# Substitutions in a minibinder against a plasmid stabilization protein

The target was a plasmid stabilization system protein from Cyanobacteriota. Its site combined a helical surface with an adjoining stretch of strand.

Target sequence: MRVTYLSVAVLDLAEIRSYIAVDTPDTAQQIGNQLAQAINRLSTFPNLGKPGRVEGTRELITPKLGRTAYVIVYRIRLERIEVLRVLSGMRDIDQILEEEFPNEEN

Starting minibinder, 73 residues: DEEEDEKMIEGLLFIFDYINPGNPDEELIVEFESLEEAERIVDAFKKFIEKNGPSPKYIAVYKKLLKQLKEAQ

Backbone model:
Amino acid sequence: MRVTYLSVAVLDLAEIRSYIAVDTPDTAQQIGNQLAQAINRLSTFPNLGKPGRVEGTRELITPKLGRTAYVIVYRIRLERIEVLRVLSGMRDIDQILEEEFPNEEN
Amino acid sequence: DEEEDEKMIEGLLFIFDYINPGNPDEELIVEFESLEEAERIVDAFKKFIEKNGPSPKYIAVYKKLLKQLKEAQ
Repeated sequence: MRVTYLSVAVLDLAEIRSYIAVDTPDTAQQIGNQLAQAINRLSTFPNLGKPGRVEGTRELITPKLGRTAYVIVYRIRLERIEVLRVLSGMRDIDQILEEEFPNEEN
Repeated sequence: DEEEDEKMIEGLLFIFDYINPGNPDEELIVEFESLEEAERIVDAFKKFIEKNGPSPKYIAVYKKLLKQLKEAQ
């Protein structure tokens, strides 16, 4: 399955890259590779994540990579995986998703 | 915003570097919210290359974005 990214997910990846850059270059490279490998597994195993907080989405939680785990928020389409967000577990993910993806009651 | 555009470029380079290493023909697919956003980011990447100098990586990413934009038009 092809993996695609919302523009906000691309911005998430840029922020993560900046965050992990405070580690040594080798450690930052390892974290980046492991995060990318987690995302790429969705192309083969779309249901690897659990049903997400946002209706119609799924969440793949990585192992701890460096200082934190990451939550990959994605959606399965007919012929692609849409990555909606890539969020550090240190952030208030509930608040982020509620603000960006209003509940059905809204 | 030039800072947000620079962040977009950094994120695209992250995807190219780490996420698509085994499939050089795989398109770099970003779901832009509008054609205007896509055009803005393609132009920003072109200016990034002009400012920082070309490299095989930068050219490859730019060409993939440009192809995606042209197919959407």

Binder helix 1 lay against the target's helices, while binder loop residues Ile29 and Glu31 made backbone hydrogen bonds with target Tyr5. Below, residues belong to the binder unless marked as the target's.

Nothing was measured in a lab: structures were computed, and each effect was judged from the predicted interface. Each design was built on and compared with the incumbent, the best so far, and only gains were carried forward.

## Helix 1 and the loop

Design 1 changed Lys7 to Val and left the prediction about level. Lys7, in helix 1, had brushed target Leu11 and Ala14. Valine sat more firmly against that leucine, to no evident benefit.

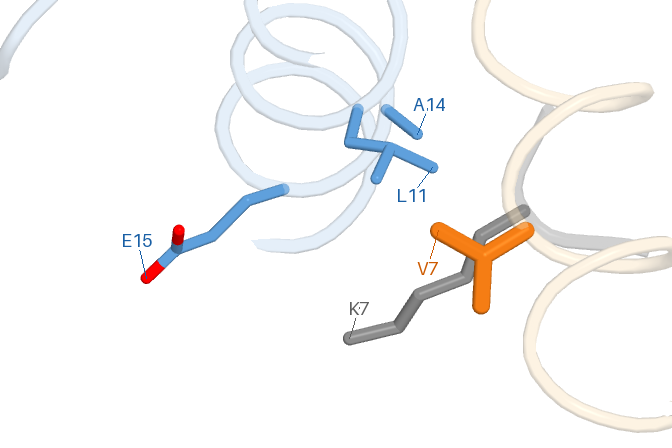
Lys7 to Val beside target Leu11, Ala14 and Glu15, with the old side chain gray, the new one orange and target residues blue. In every panel, a dashed line is a polar contact in that particular model; the discussion ignores those that don't recur across predictions.

Design 2, Tyr18 to Met, gave a predicted gain and became the incumbent. This helix 1 position kept target Gln29 and Gly32 but let go of target Asn33. A flexible chain may have fitted the surface around the glycine better than a rigid ring.

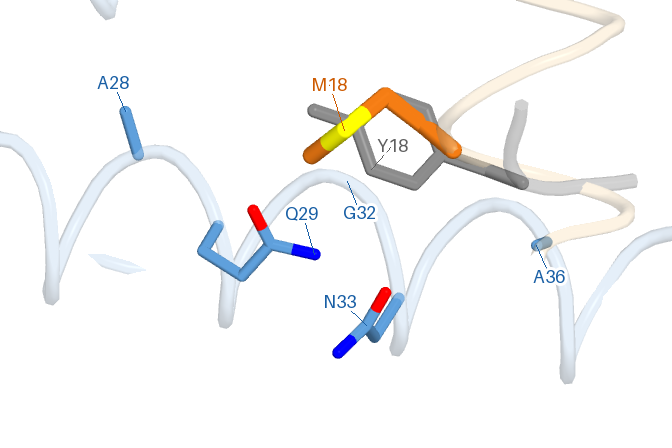
Tyr18 to Met near target Gln29, Gly32 and Asn33.

Design 3 combined Glu4 to Asp, Lys7 to Arg and Phe32 to Met, for a predicted loss. The shorter Asp4 scarcely reached target Leu11, Arg7 made only glancing contacts, and loop position 32 still skimmed target Ser7. Reduced cover of the leucine may have contributed, though no substitution was isolated.

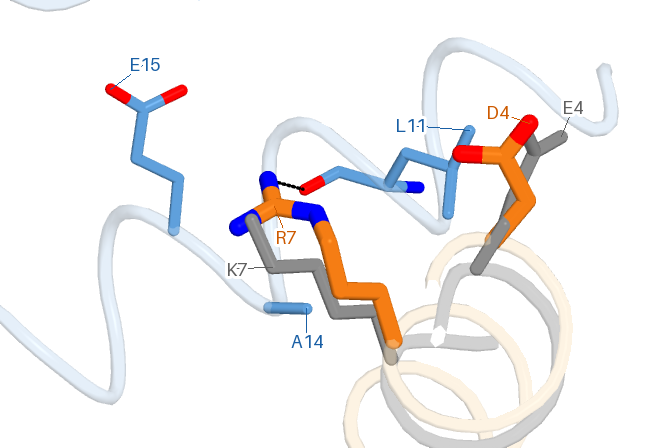
Lys7 to Arg and Glu4 to Asp, with target Leu11, Ala14 and Glu15.

In design 4, Glu27 to Tyr brought a predicted loss. The loop's salt bridge with target Arg2 gave way to simple packing, suggesting that a ring was a poor replacement for the complementary charge.

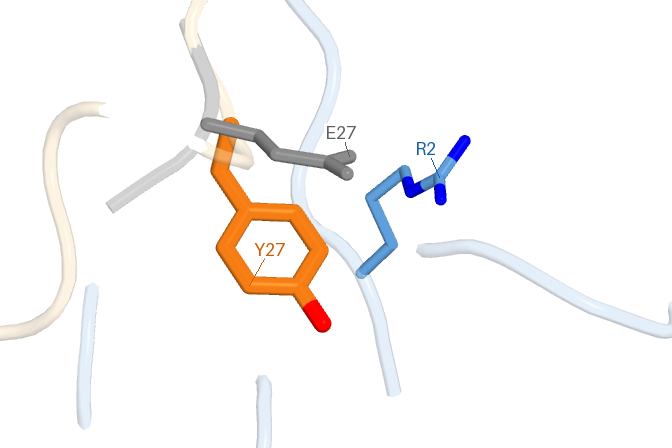
Glu27 to Tyr beside target Arg2.

Design 5, Glu10 to Met, was neutral in the prediction. Glu10 had formed a salt bridge with target Arg17 at the start, but in the incumbent it only grazed target Ala14. Methionine touched both lightly, so little seemed to be at stake.

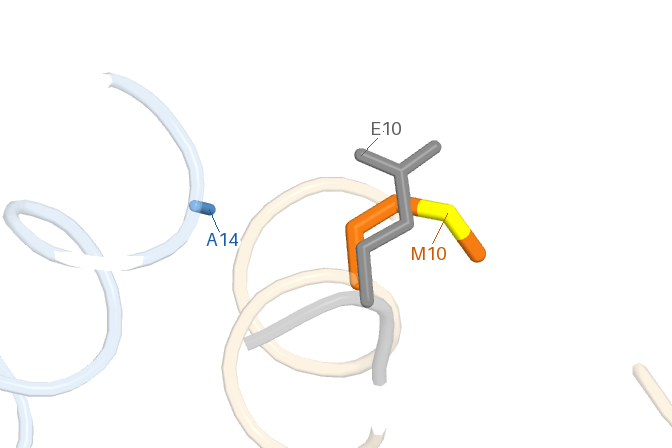
Glu10 to Met beside target Ala14.

Design 6 carried Met8 to Ile, Ile29 to Ala and Phe32 to Tyr, and showed a predicted loss. Position 8 lost target Ser7 and Val10, position 29 lost target Arg2 while keeping its backbone bond, and Tyr32 made no lasting contact. Glu31 also stopped resting against target Tyr5. Thinner packing in either helix or loop could have been responsible.

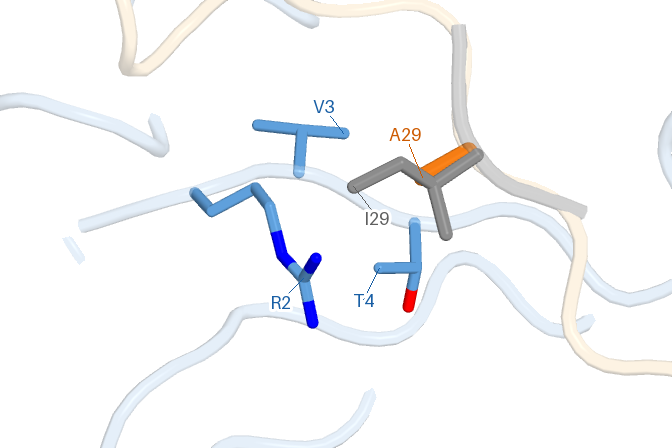
Ile29 to Ala with target Arg2, Val3 and Thr4.

## The middle and far end of helix 1

Design 7 changed Leu12 to Tyr, and the predicted loss was large. Both side chains met target Val10, but Glu31 lost its packing against target Tyr5. The larger, more polar ring may have disturbed how helix and loop sat together.

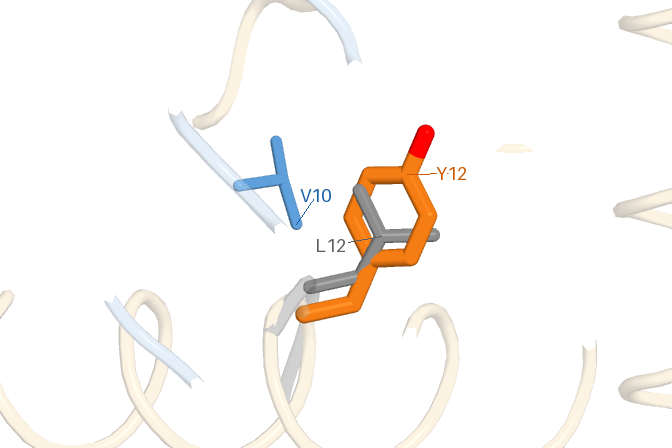
Leu12 to Tyr beside target Val10.

Design 8 joined Phe14 to His, Met18 to Val and Glu37 to Lys, with a predicted loss. His14 hydrogen-bonded to target Arg17 but left target Leu13, and Val18 shifted to target Asn33 and Ala36. In helix 2, Lys37 lacked the glutamate's hydrogen bond to target Ser7. Lost hydrophobic cover and that missing bond were plausible but inseparable causes.

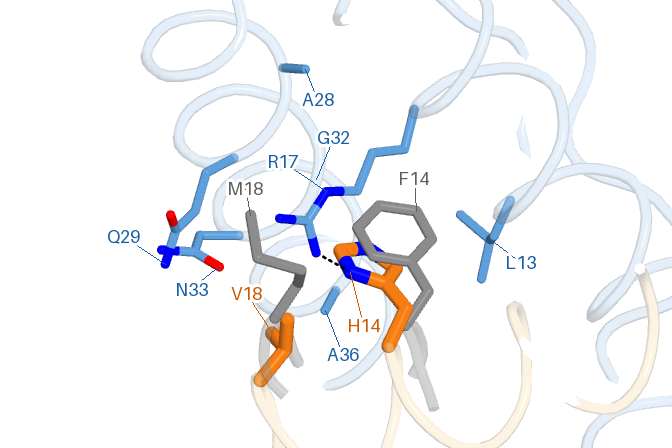
Phe14 to His and Met18 to Val among target Leu13, Arg17, Gly32, Asn33 and Ala36.

In design 9, Gly11 to Ala, Ile19 to Glu and Glu26 to Arg produced a large predicted loss. Ala11 pressed against target Val10 and Leu11, while Glu19 left target Ala36 and Arg26 lost a faint contact with target Asn40. Contacts changed along helix 1, with Ile15 parting from target Tyr5. The added methyl or the altered charges may have displaced the helix.

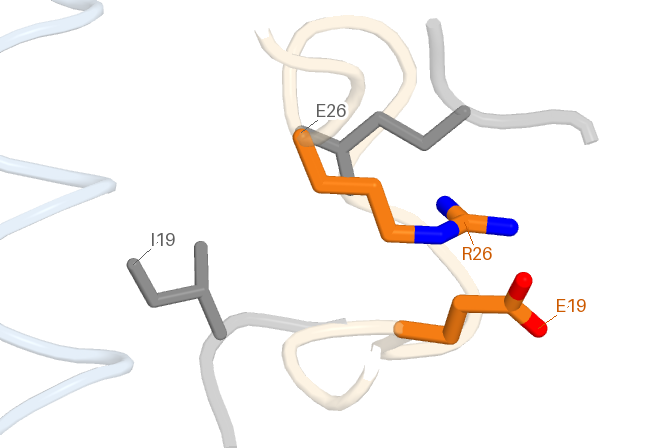
Ile19 to Glu and Glu26 to Arg, with the old binder laid onto the new pose.

Design 10, Ile19 to Met, yielded a predicted gain and took over as incumbent. Ile19 had rested against target Ala36, whereas Met19 had no consistent partner, so its own contacts did not explain the result. Neighboring Met18 now reached target Leu13, possibly an indirect benefit.

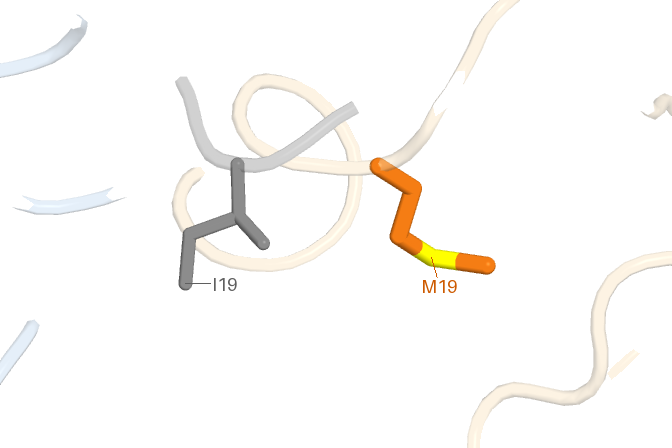
Ile19 to Met, with the old binder superimposed on the new pose.

Design 11 changed Glu10 to Gln with no appreciable predicted effect. Both residues only skimmed target Ala14 and Arg17, suggesting that the charge here was dispensable.

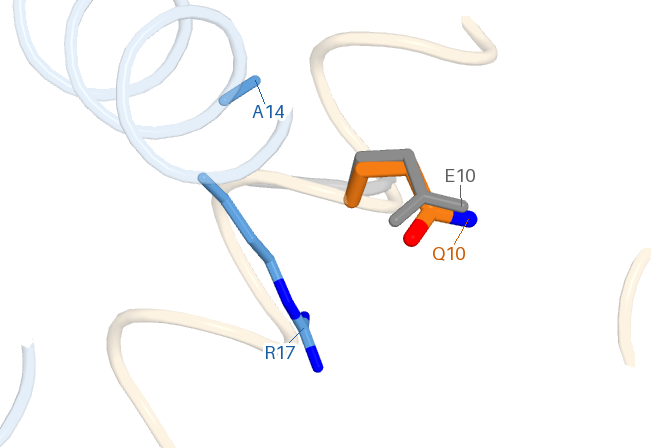
Glu10 to Gln near target Ala14 and Arg17.

Design 12 combined Met18 to Phe, Asp25 to Glu and Ala60 to Leu, and a predicted loss followed. Phe18 exchanged target Leu13, Leu35 and Ala36 for the more polar target Gln29, Gly32 and Asn33, which the original tyrosine had touched. That fitted a preference for methionine, although positions 25 (loop) and 60 (helix 3), both out of contact, could have acted through the fold.

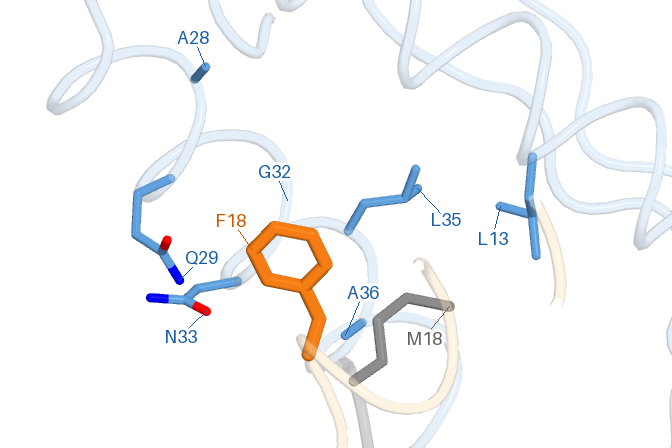
Met18 to Phe among target Leu13, Gln29, Gly32, Asn33, Leu35 and Ala36.

## The target's strand and the helix beside it

Design 13 made Lys7 to Phe, Met8 to Val and Ile29 to Tyr together, at a large predicted loss. Phe7 settled against target Leu11 and Ala14, but the shorter Val8 missed target Ser7 and Val10. Tyr29 preserved its position's contacts, while Glu31 lost its hydrogen bond to target Thr4 and its packing with target Thr4 and Tyr5. Poor reach at 8 or a disturbed loop may have been the cause.

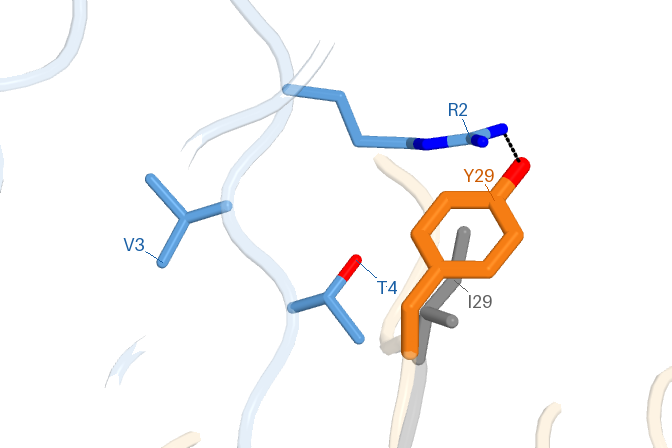
Ile29 to Tyr with target Arg2, Val3 and Thr4.

In design 14, Ile15 to Val registered a predicted loss. One carbon shorter, this helix 1 side chain kept target Tyr5 but no longer reached target Val10 or Leu13. A new salt bridge from Lys7 to target Glu15 apparently did not make up for the hydrophobic packing.

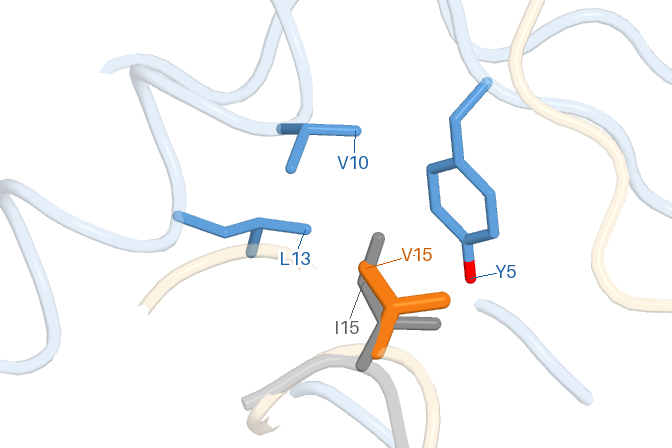
Ile15 to Val among target Tyr5, Val10 and Leu13.

Design 15, Leu12 to His, came with a large predicted loss. As with tyrosine, contact with target Val10 survived while Glu31's packing against target Tyr5 did not. Both results suggested a need for leucine's aliphatic shape over a polar ring.

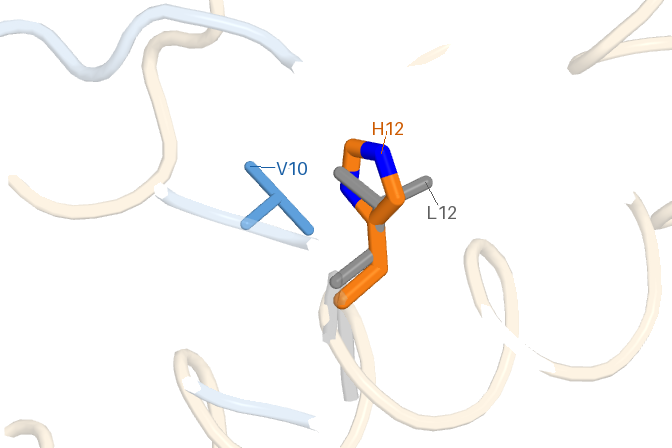
Leu12 to His beside target Val10.

Design 16 brought together Lys7 to Phe, Leu13 to Gln and Val30 to Leu; the result was a large predicted loss. Phe7 covered target Leu11, Ala14 and Glu15 as Glu4 left that leucine. In the loop, position 30 switched from target Val10 to target Tyr5. Binder position 13 had no persistent contact either way, though a polar residue there might have unsettled the fold. The contributions could not be separated.

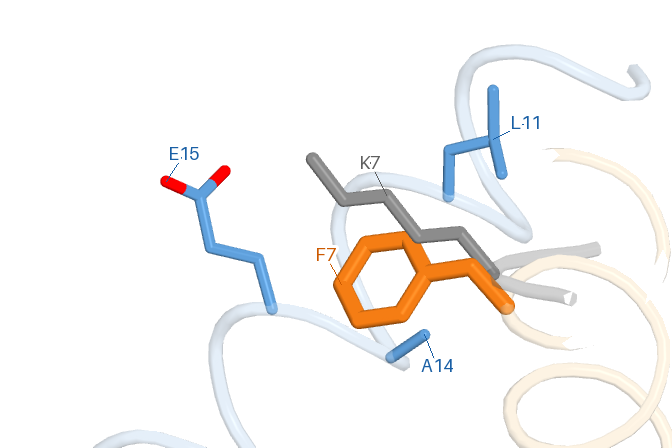
Lys7 to Phe near target Leu11, Ala14 and Glu15.

Design 17 changed Glu31 to Leu, and the prediction held roughly steady. Leucine gave up the hydrogen bond to target Thr4 and the salt bridge with target Arg80, but kept the backbone bond and strand packing. Removing a like charge beside target Glu82 may have offset the cost.

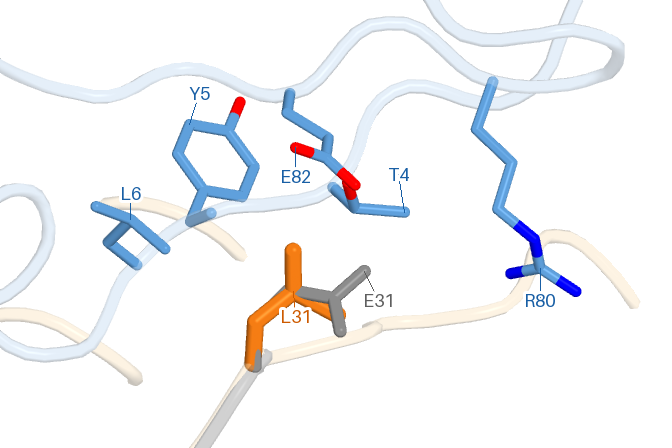
Glu31 to Leu with target Thr4, Tyr5, Leu6, Arg80 and Glu82.

## Helix 1 and the periphery

Design 18 combined Glu4 to Leu, Pro21 to Glu and Lys63 to Arg for a predicted gain, and all three entered the incumbent. Leu4 touched target Leu11 more lightly than glutamate had, and positions 21 (loop) and 63 (helix 3) stayed out of contact, leaving no direct explanation. Helix 1 may have resettled: Met19 reached target Leu13, Met18 moved from target Leu13 and Ala36 to target Gly32 and Asn33, and Phe14 left that glycine.

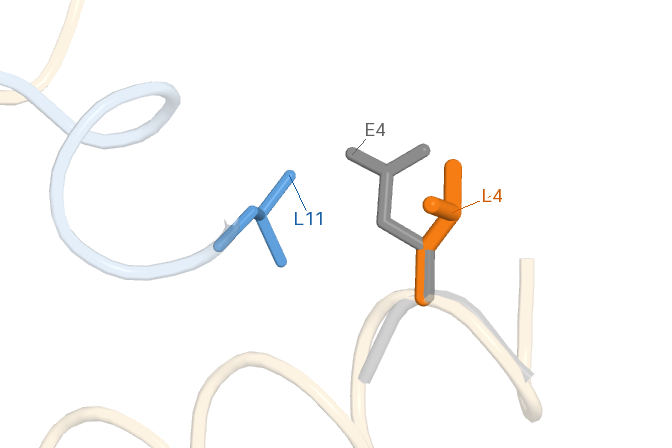
Glu4 to Leu beside target Leu11.

In design 19, Phe14 to Glu led to a large predicted loss. Glutamate formed a salt bridge with target Arg17 but lost target Leu13, and Met19 came away from target Leu13 and Ala36. The ring's hydrophobic cover seemed to matter more than the charge pair.

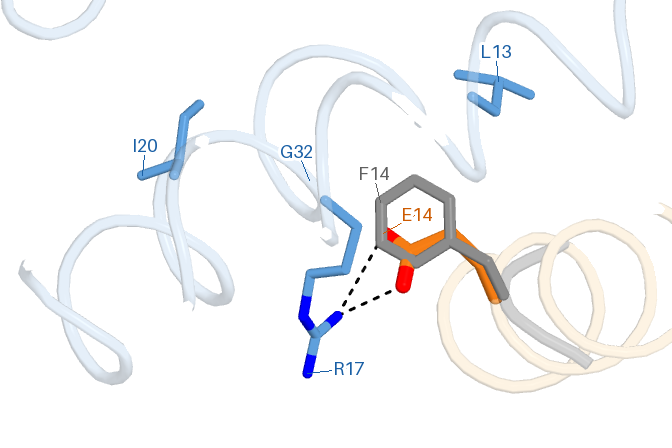
Phe14 to Glu among target Leu13, Arg17, Ile20 and Gly32.

## The whole interface

Design 18 was the best overall, a large predicted gain over the start, with a confidently modelled interface. It carried Glu4 to Leu, Tyr18 to Met, Ile19 to Met, Pro21 to Glu and Lys63 to Arg.

Final sequence: DEELDEKMIEGLLFIFDMMNEGNPDEELIVEFESLEEAERIVDAFKKFIEKNGPSPKYIAVYRKLLKQLKEAQ

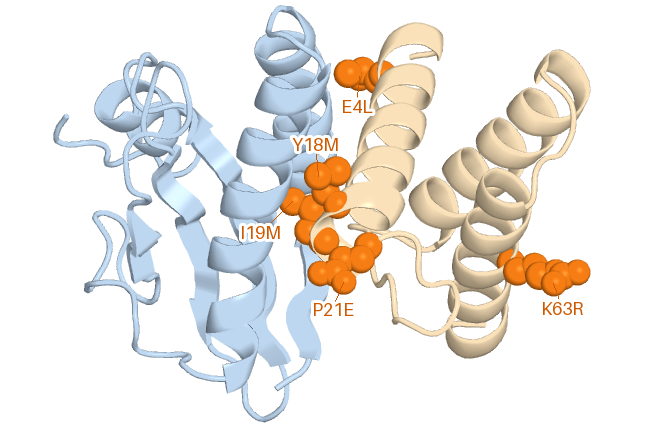
The final complex, with the target pale blue, the binder pale orange and side chains that differ from the start as orange spheres.

The predictions favored a hydrophobic helix face over target Tyr5, Val10, Leu11 and Leu13: aliphatic Leu12, aromatic Phe14 and the full reach of Ile15. Long Met8 probably helped, though it was only replaced alongside other residues. Flexible methionines were preferred at 18 and 19, near the target helix bearing Gly32 and Ala36.

Along the strand, the favored designs kept backbone bonds from positions 29 and 31 to target Tyr5, and an acidic residue at 27 near target Arg2. They also retained Val30 against target Val10 and Glu37's hydrogen bond to target Ser7, neither tested alone. Positions 7, 10 and 31 each tolerated losing their charge.

The predictions argued against polar rings at 12, an acid at 14, a shorter chain at 15 and, more broadly, trading hydrophobic packing for a new salt bridge.